The binder, an antibody Fv, covered a mostly helical surface of a bacterial HTH araC/xylS-type domain-containing protein, along with the adjoining loops. Structures and binding effects alike were predicted from modelled interfaces, and none was measured.

Target: MPMQHAVIGALPGGKLRRVMAYIQSNLHRELRLAELSAVVHMSPYHFARLFKRATGVSPYRFVVHRRMDASIALLTTSTSSISSIARAVGFKTASHFATTFRRLTGVTPSAYQAGRAGVANSRAATSSARHSA

Starting design: VH: DVQLQESGPSLVKPSQTLSLTCSVTGDSKIRGQLSWIRKFPGNRLEYMGYVFNGRVTRYNPSLKSRISITRDTSKNQYYLDLNSVTTEDTATYYCANLFFDYWGQGTLVTVSA VL: DIVLTQSPATLSVTPGNSVSLSCRASQSNGYYLHWYQQKSHESPRLLIKYVIESVSGIPSRFSGSGSGTDFTLSINSVETEDFGMYFCQQKNFLYATFGGGTKLEIK

Co-folded model of the target and the binder:
């Protein structure tokens, strides 16, 4: 389609809010595209296209990102195992969770969780500077 | 009842290193991750960077050559060092957690001769 | 790197009226778009997350909307405690950027 301004609707705010709330409440289980599109009474393909226009990401990527947010909260507030956290936020395997988490955050889930009790490696290099002001 | 508090000098001379501390009290839920943000006199906010778990950092590219963010887990403290400051670095400096739902009170740092 | 452009720079309003604050992103990645309020002598406070999600403890007169690269914070029936600075923010797990801010002031 050559027209840049053809009125190609984005997902209306009310429908966007509804499907985003549905995703948030159901992160722990498998969320299929057909199920999400049904929340807003659309075909899966039409929904996916309008959702990406509205949010900038596909429904799948949006779900993964919300799962990452939830996992970070759990990693900071609990001592649960990595595999327990992975399942709680909807990943089938701890391996897939760890790979996805590292790709998006730059660190492994276990390294992130351990940071609550870890030892600062760079403190010694900066401690003398704190006294020279 | 999580609290973050910035501390450090309120006046720094040009070319010196600005060094600030963020102390975390009341709850260990934000241990391991902390961001620094600054607000310039014109009310513009600039994200400076973060540290995860004391080892993993990411910095604003405009500051990358001058900034260091570190953590001391034994004291539950986080540090900001900004080298070679100029008057353009005059700002109120804040620390905040990863989700930006906990912020310190901010500390004004003036860079002047 | 995403640039967030807020407009207007200053918005004067009589209490009781409604306003809309604009934030435009240089790239379509608005899922990560959040809104903050900063009143005089206070730290920033999260108002709206992920474009449209309400935050616990925030009055219902605040709402967010938008799609693509264009986003709006709406305040229905502005109250005197609402005057101050408003910032949009795009954040992912590794980086954040803030808009230039809109000052909401009494008319």
């Amino acid at each position: 389609m050559p027209m840049q301004h053809a009125v190609i609707g984005a997902l209306p705010g009310g429908k966007l809010r509804r499907v985003m709330a549905y995703i948030q409440s159901n992160l722990h289980r498998e969320l299929r595209l057909a199920e999400l599109s049904a929340v807003v009474h659309m075909s899966p393909y039409h929904f996916a296209r309008l959702f990406k226009r509205a949010t900038g990401v596909s429904p799948y990527r949006f779900v993964v990102h919300r799962r990452m947010d939830a996992s970070i909260a759990l990693l900071t507030t609990s001592t649960s195992s990595i595999s327990s956290i992975a399942r709680a936020v909807g990943f089938k395997t701890a391996s897939h969770f760890a790979t996805t988490f590292r790709r998006l955050t730059g660190v492994t889930p276990s390294a992130y969780q351990a940071g609550r009790a870890g030892v600062a490696n760079s403190r010694a290099a900066t401690s003398s500077a704190r006294h020279s002001a | 009842d999580v609290q973050l508090q910035e501390s450090g000098p309120s006046l720094v001379k040009p070319s010196q290193t600005l060094s600030l501390t963020c102390s975390v009290t009341g709850d260990s839920k934000i241990r391991g991750q902390l961001s620094w943000i600054r607000k310039f006199p014109g009310n513009r906010l600039e994200y400076m960077g973060y540290v995860f778990n004391g080892r993993v950092t990411r910095y604003n590219p405009s500051l990358k050559s001058r900034i260091s963010i570190t953590r001391d887990t034994s004291k539950n403290q986080y540090y900001l060092d900004l080298n070679s400051v100029t008057t353009e670095d005059t700002a109120t400096y804040y620390c905040a957690n990863l989700f930006f739902d906990y912020w310190g009170q901010g500390t004004l740092v003036t860079v002047s001769a | 790197d995403i640039v967030l452009t807020q407009s207007p720079a200053t918005l004067s309003v009589t209490p009781g009226n409604s306003v809309s604050l604009s934030c435009r992103a240089s790239q379509s990645n608005g899922y990560y778009l959040h809104w903050y309020q900063q009143k005089s002598h206070e730290s920033p406070r999260l108002l709206i997350k992920y474009v449209i999600e309400s935050v616990s403890g925030i009055p219902s007169r605040f709402s967010g909307s938008g799609s693509g690269t264009d986003f709006t914070l709406s305040i229905n029936s502005v109250e005197t405690e609402d005057f101050g600075m408003y910032f949009c923010q795009q954040k992912n797990f590794l980086y954040a950027t803030f808009g230039g801010g809109t000052k909401l002031e009494i008319k």

Binder residues are marked HC (heavy chain) or LC (light chain), and unmarked residues are the target's. Numbering is sequential along each chain. Initially, the LC lay across Met20, Phe62 and His65, while the HC reached Ile72, Val107 and Tyr112. Each candidate was built on the template, the best design so far.

## Candidate 1

Applied to the template, LC S28R+G30P+F93W was predicted to disfavor binding. LC Phe93 had nestled among His65, Met68, Ile72, Leu104 and Thr105. The larger tryptophan gained a hydrogen bond to Asp69 but lost Thr105 as the binder shifted. The other changes removed faint contacts with Gly56 and Thr55.

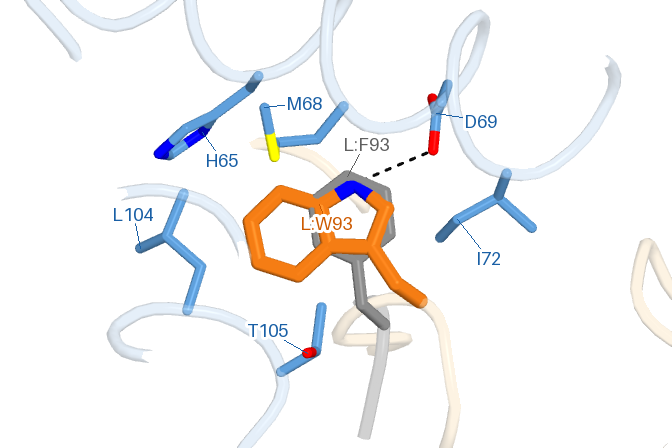
LC F93W near His65, Asp69 and Ile72, with the old side chain gray, the new one orange and target residues blue. The close-ups each come from a single predicted structure, whose polar contacts are dashed; the text counts only contacts that most of the models share.

## Candidate 2

When LC Y50D+I52T was made, predicted binding went down. LC Tyr50 had rested on Arg66 and hydrogen-bonded to Asp69, while LC Ile52 covered Leu16, Arg17 and Met20. The candidate could not be placed reliably, so lost packing and repulsion from Asp69 were only possible explanations.

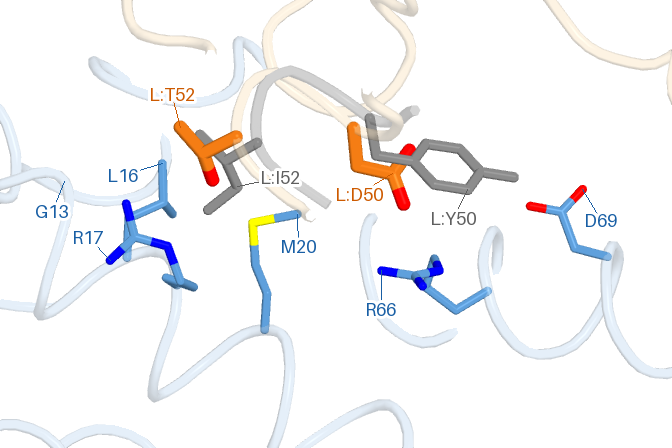
LC Y50D+I52T laid onto the earlier pose, near Arg17, Met20, Arg66 and Asp69.

## Candidate 3

Note on HC F52N+V56L with LC Y31F: predicted binding went up. HC Asn52 gave up Val107, but its amide hydrogen-bonded to the Tyr112 backbone, while HC Leu56 kept Val107 covered. LC Phe31 retained Thr55 and Phe62 and added a backbone hydrogen bond to Thr55. The new bonds may have helped, and all three changes entered the template.

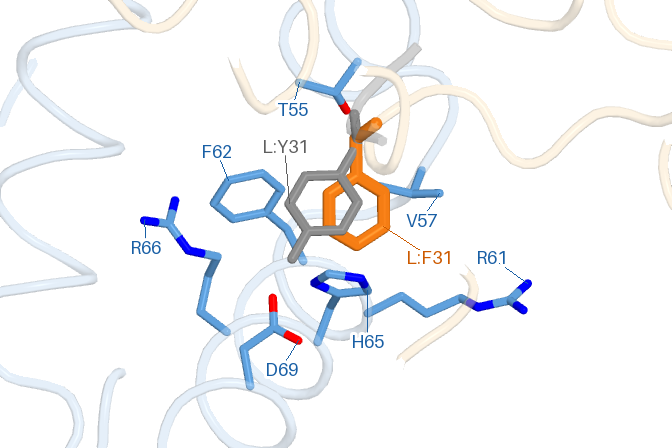
LC Y31F beside Thr55, Phe62 and His65.

## Candidate 4

Following LC Y50R+L94I, the target was expected to be bound less well than by the template. LC Arg50 lost the hydrogen bond to Asp69 and put a positive charge beside Arg66, whose salt bridge to LC Glu53 disappeared. LC Ile94 kept the leucine's partners, making repulsion the likelier cause.

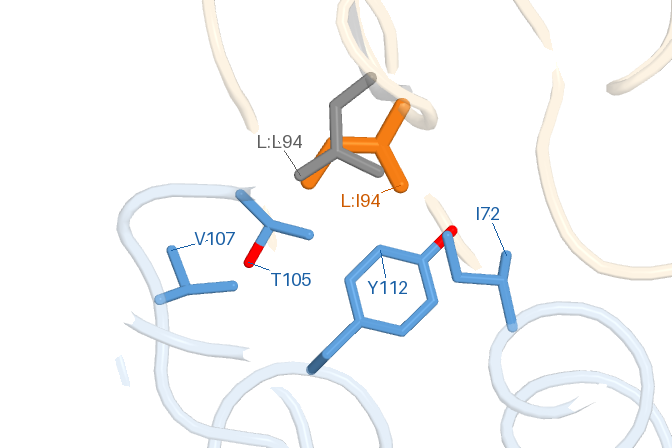
LC L94I among Ile72, Thr105 and Tyr112.

## Candidate 5

On the template, HC L56Y with LC Y32M+E53G strongly disfavored modelled binding. LC Met32 only grazed His65, where the tyrosine ring had packed. LC Gly53, lacking a side chain, lost both Met20 and the Arg66 salt bridge. HC Tyr56 still met Val107, so the LC losses probably mattered more.

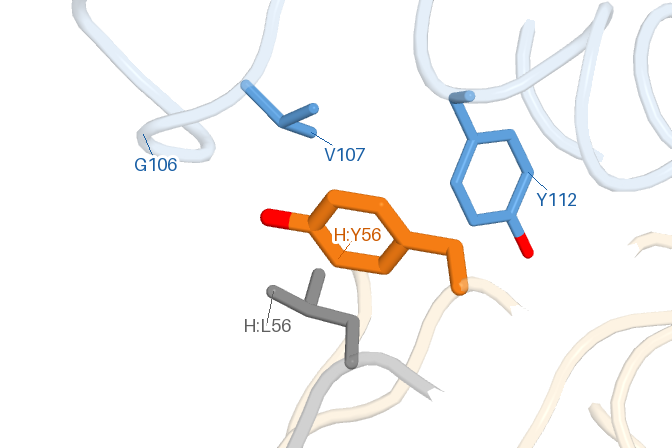
HC L56Y beside Val107 and Tyr112.

## Candidate 6

With HC L98K and LC F31I+F93M in place, predicted binding fell steeply. The changes put a charge where HC Leu98 had touched nonpolar Ile72, and removed the rings lying against Phe62 and Met68. No dependable pose emerged to show which mattered.

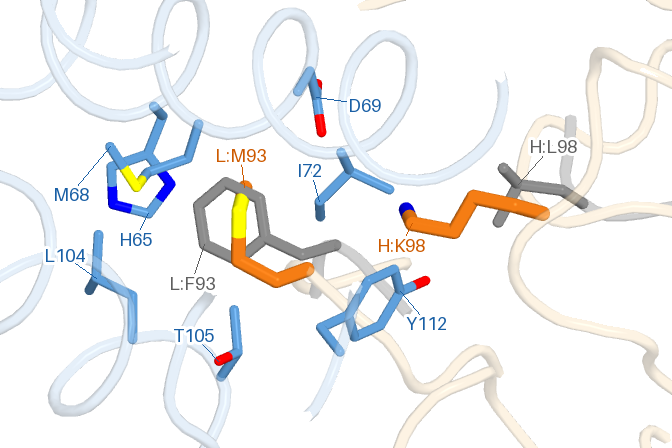
LC F93M and HC L98K near Met68, Ile72 and Leu104.

## Candidate 7

Note on HC L56V with LC Y50L+F93S: computed binding went down. Small, polar LC Ser93 exchanged the ring's broad packing for a hydrogen bond to Asp69, probably a poor trade. LC Leu50 reached Met20 but could not bond to Asp69, and the LC Glu53 salt bridge was lost. HC Val56 stayed on Val107.

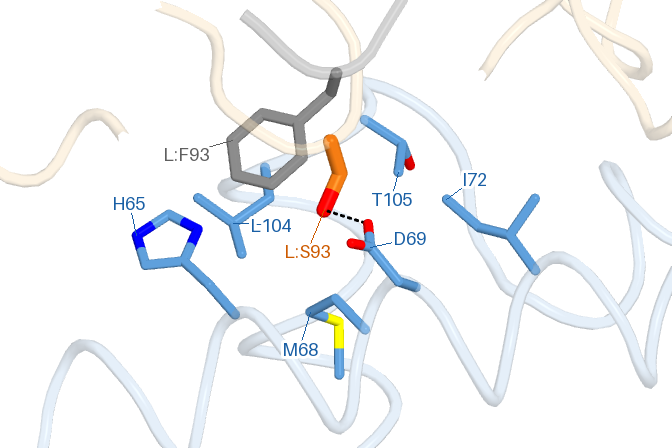
LC F93S facing His65, Met68, Asp69 and Ile72.

## Candidate 8

After HC K29I+G54Y with LC F93Y, the target was predicted to be bound far more weakly. HC Lys29 and HC Gly54 had made little or no contact, whereas LC Phe93 occupied a largely nonpolar patch that might not accept a hydroxyl. Without a reliable pose, the cause stayed open.

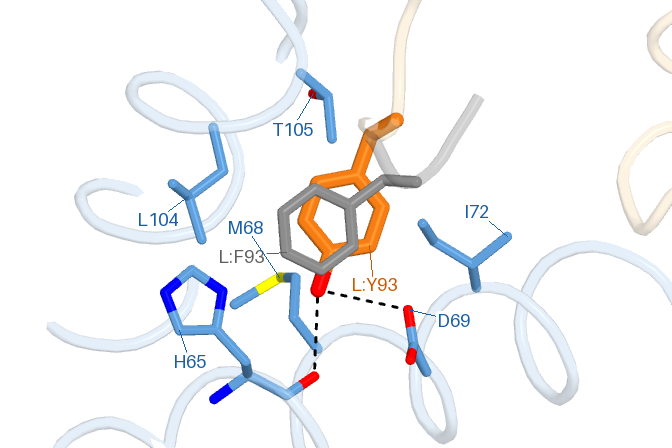
LC F93Y near Met68, Ile72 and Leu104.

## Candidate 9

Applied to the template, LC F31V+E53W+N92F heavily disfavored predicted binding. LC Val31 kept its neighbors but lost the Thr55 backbone bond. LC Trp53 spread over Arg17, Met20 and Ala21 at the cost of the Arg66 salt bridge, and LC Phe92 reached His65. The added packing apparently did not repay the losses.

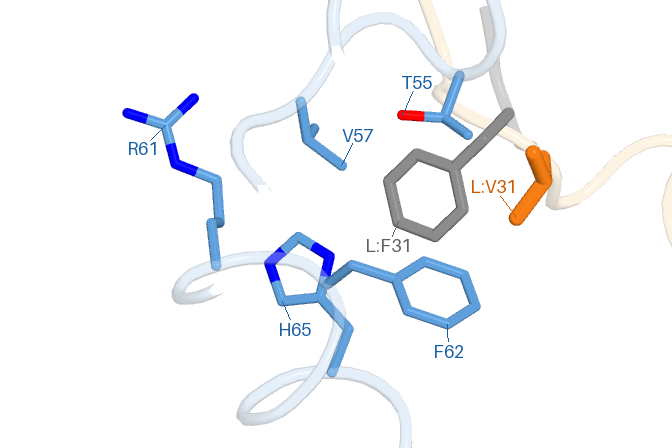
LC F31V beside Thr55 and Phe62.

## Candidate 10

When HC G32R+L98P and LC K91R were made, predicted binding stayed about level, and the template was kept. LC Arg91 formed a salt bridge with Asp69, but HC Pro98 and LC Phe93 lost Ile72, and HC Arg32 merely brushed Thr76 and Thr77. Gains and losses may have cancelled.

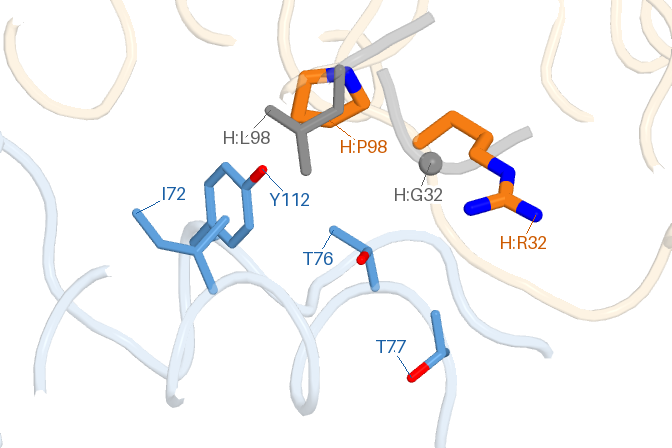
HC G32R+L98P near Ile72, Thr76 and Thr77.

## Candidate 11

Note on HC N52L+N53T with LC Y50T: modelled binding declined. HC Leu52 touched Val107, but its nonpolar side chain could not bond to the Tyr112 backbone. Short LC Thr50 met Met20 and Phe62 instead of Arg66 and Asp69. New contacts, including HC Thr53 on Gly115, seemingly did not compensate.

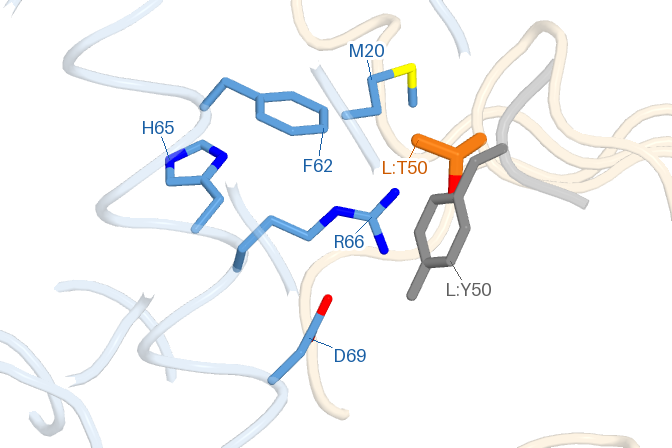
LC Y50T among Met20, Phe62, Arg66 and Asp69.

## Candidate 12

Following HC R58Y with LC F31H+Y32R, the target was expected to be bound better. LC Arg32 exchanged packing on His65 for a salt bridge with Asp69, a plausible source of the gain. LC His31 kept the earlier ring's contacts and added Met20, while HC Tyr58 made no lasting contact. All three were carried forward.

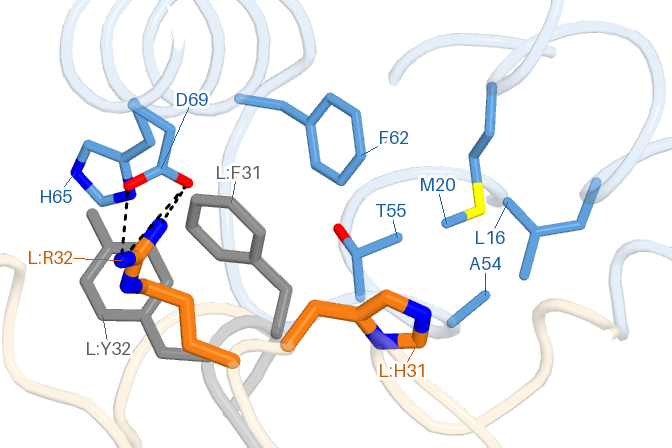
LC F31H+Y32R near Met20, Thr55, His65 and Asp69.

## Candidate 13

Made on the template, LC H31F+I52L favored predicted binding and was kept. LC Phe31 left Phe62 and gained Leu16 and Ala54, nonpolar neighbors suited to its ring. Its backbone bond to Thr55 passed to LC Gly30, and LC Gly68 bonded to the Ala54 backbone. LC Leu52 preserved the isoleucine's contacts.

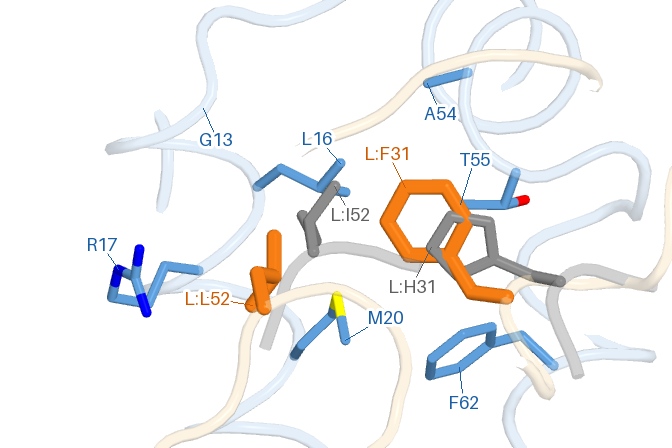
LC H31F+I52L among Leu16, Arg17, Met20 and Ala54.

## Candidate 14

Once LC G30F+L94H+Y95H was introduced, computed binding rose, and this became the template. LC Phe30 gave up the glycine's backbone bond but laid a ring against Val57, Arg61 and His65. LC His94 swapped packing for a hydrogen bond to the Thr105 backbone, while LC His95 stayed off the target. LC Phe31 regained Phe62 and LC Arg32 bonded to His65, so the gain may have been shared.

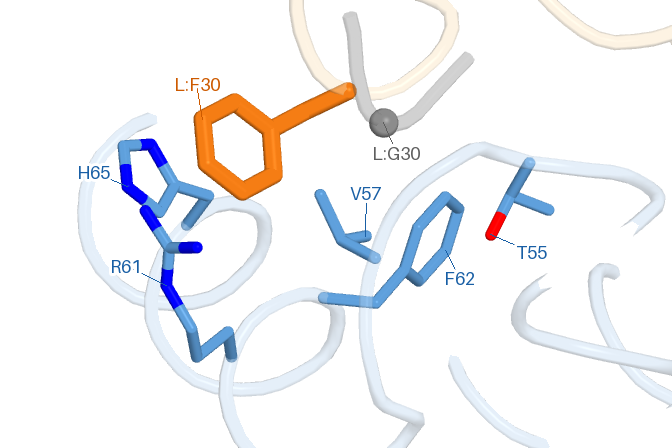
LC G30F beside Val57, Arg61 and His65.

## Candidate 15

Note on HC R55W with LC Y50Q+L52E: predicted binding dropped sharply. LC Glu52 formed a salt bridge with Arg17 but lost Leu16 and Met20, and the backbone bonds from LC positions 52 and 64 to Arg17 vanished. LC Gln50 lost the Asp69 bond. HC Trp55 only skimmed Gly115, which pointed to the LC changes.

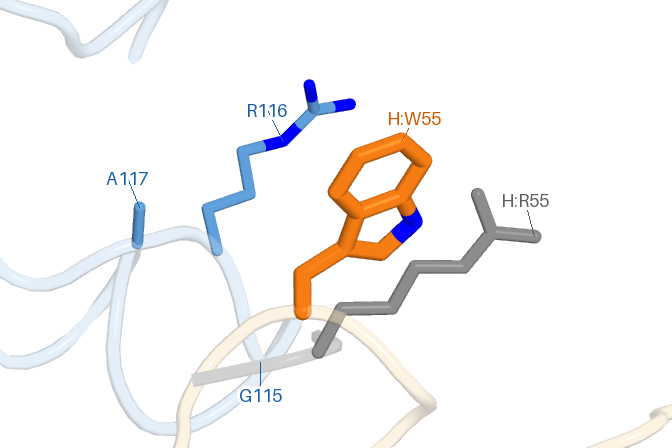
HC R55W near Gly115 and Arg116, with the old binder laid onto the new pose.

## Candidate 16

After HC Y59V with LC L52Q, the target was predicted to be bound about as well as by the template, which was retained. HC position 59 remained out of contact. LC Gln52 lost Leu16 and Met20 but hydrogen-bonded to the Arg17 backbone, suggesting that a neutral amide could offset the lost packing.

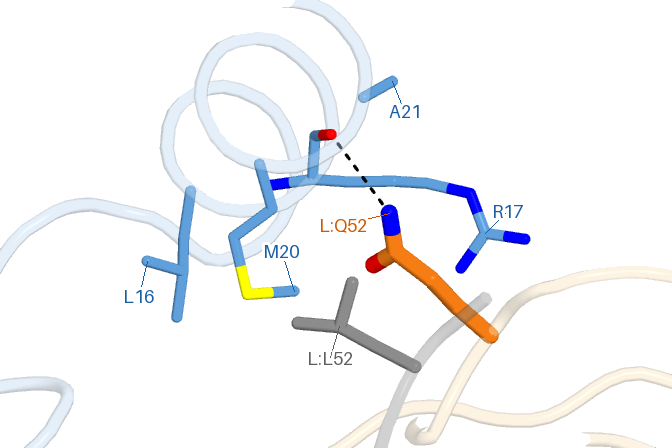
LC L52Q beside Leu16, Arg17 and Met20.

## Candidate 17

Applied to the template, HC G32L+N52D with LC L52D strongly disfavored modelled binding. Short, charged LC Asp52 left Leu16 and Met20 and scarcely reached Arg17. HC Leu32 and HC Asp52 both met Arg116, but the Tyr112 backbone bond disappeared. HC Leu98 also lost Ile72 and LC Tyr50 its Asp69 bond, so no single change could be blamed.

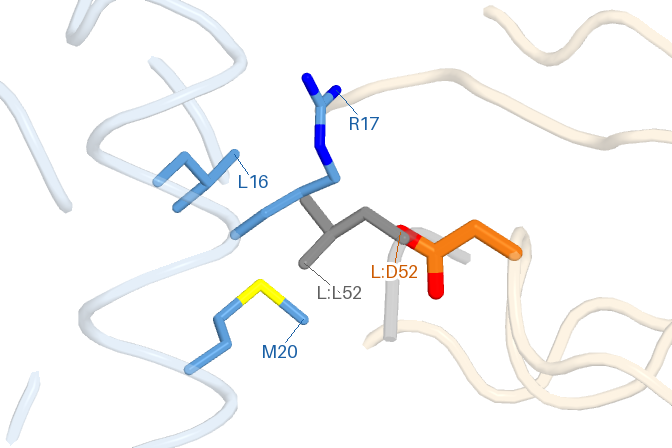
LC L52D near Leu16, Arg17 and Met20.

## What the predictions favored

Candidate 14 was the best design, with a confidently modelled interface and far better predicted binding than the start. It carried HC F52N+V56L+R58Y and LC G30F+Y31F+Y32R+I52L+L94H+Y95H.

Final design: VH: DVQLQESGPSLVKPSQTLSLTCSVTGDSKIRGQLSWIRKFPGNRLEYMGYVNNGRLTYYNPSLKSRISITRDTSKNQYYLDLNSVTTEDTATYYCANLFFDYWGQGTLVTVSA VL: DIVLTQSPATLSVTPGNSVSLSCRASQSNFFRLHWYQQKSHESPRLLIKYVLESVSGIPSRFSGSGSGTDFTLSINSVETEDFGMYFCQQKNFHHATFGGGTKLEIK

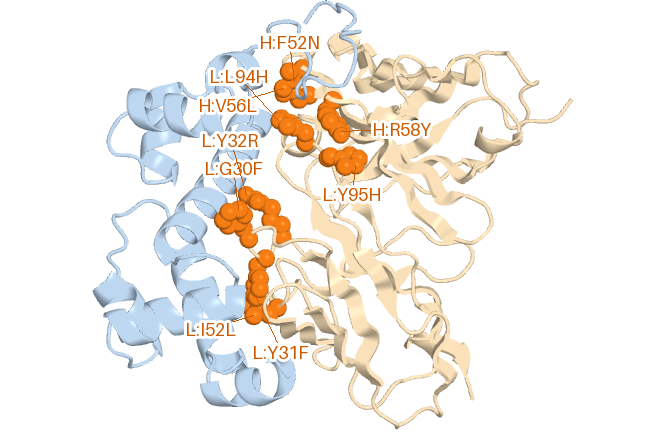
The final complex, with the target pale blue, the binder pale orange and side chains differing from the start as orange spheres.

Changes always came in groups, so preferences at single positions were inferred. The predictions favored LC rings on the helical surface: LC Phe30 against Val57 and His65, LC Phe31 against Met20 and Phe62, and LC Phe93 against Met68, Ile72 and Leu104. Around Asp69 they favored a positive charge from LC Arg32 and a hydrogen bond from LC Tyr50. Leucine suited LC position 52 by Met20, HC position 56 by Val107 and HC position 98 by Ile72, while polar HC Asn52 and LC His94 bonded to the target's backbone.

The predictions argued against replacing LC Tyr50, LC Glu53 or LC Phe93, or removing the ring at LC position 31, since every candidate doing so fared worse. They also argued against an acid at LC position 52, despite nearby Arg17, although neutral glutamine was tolerated there.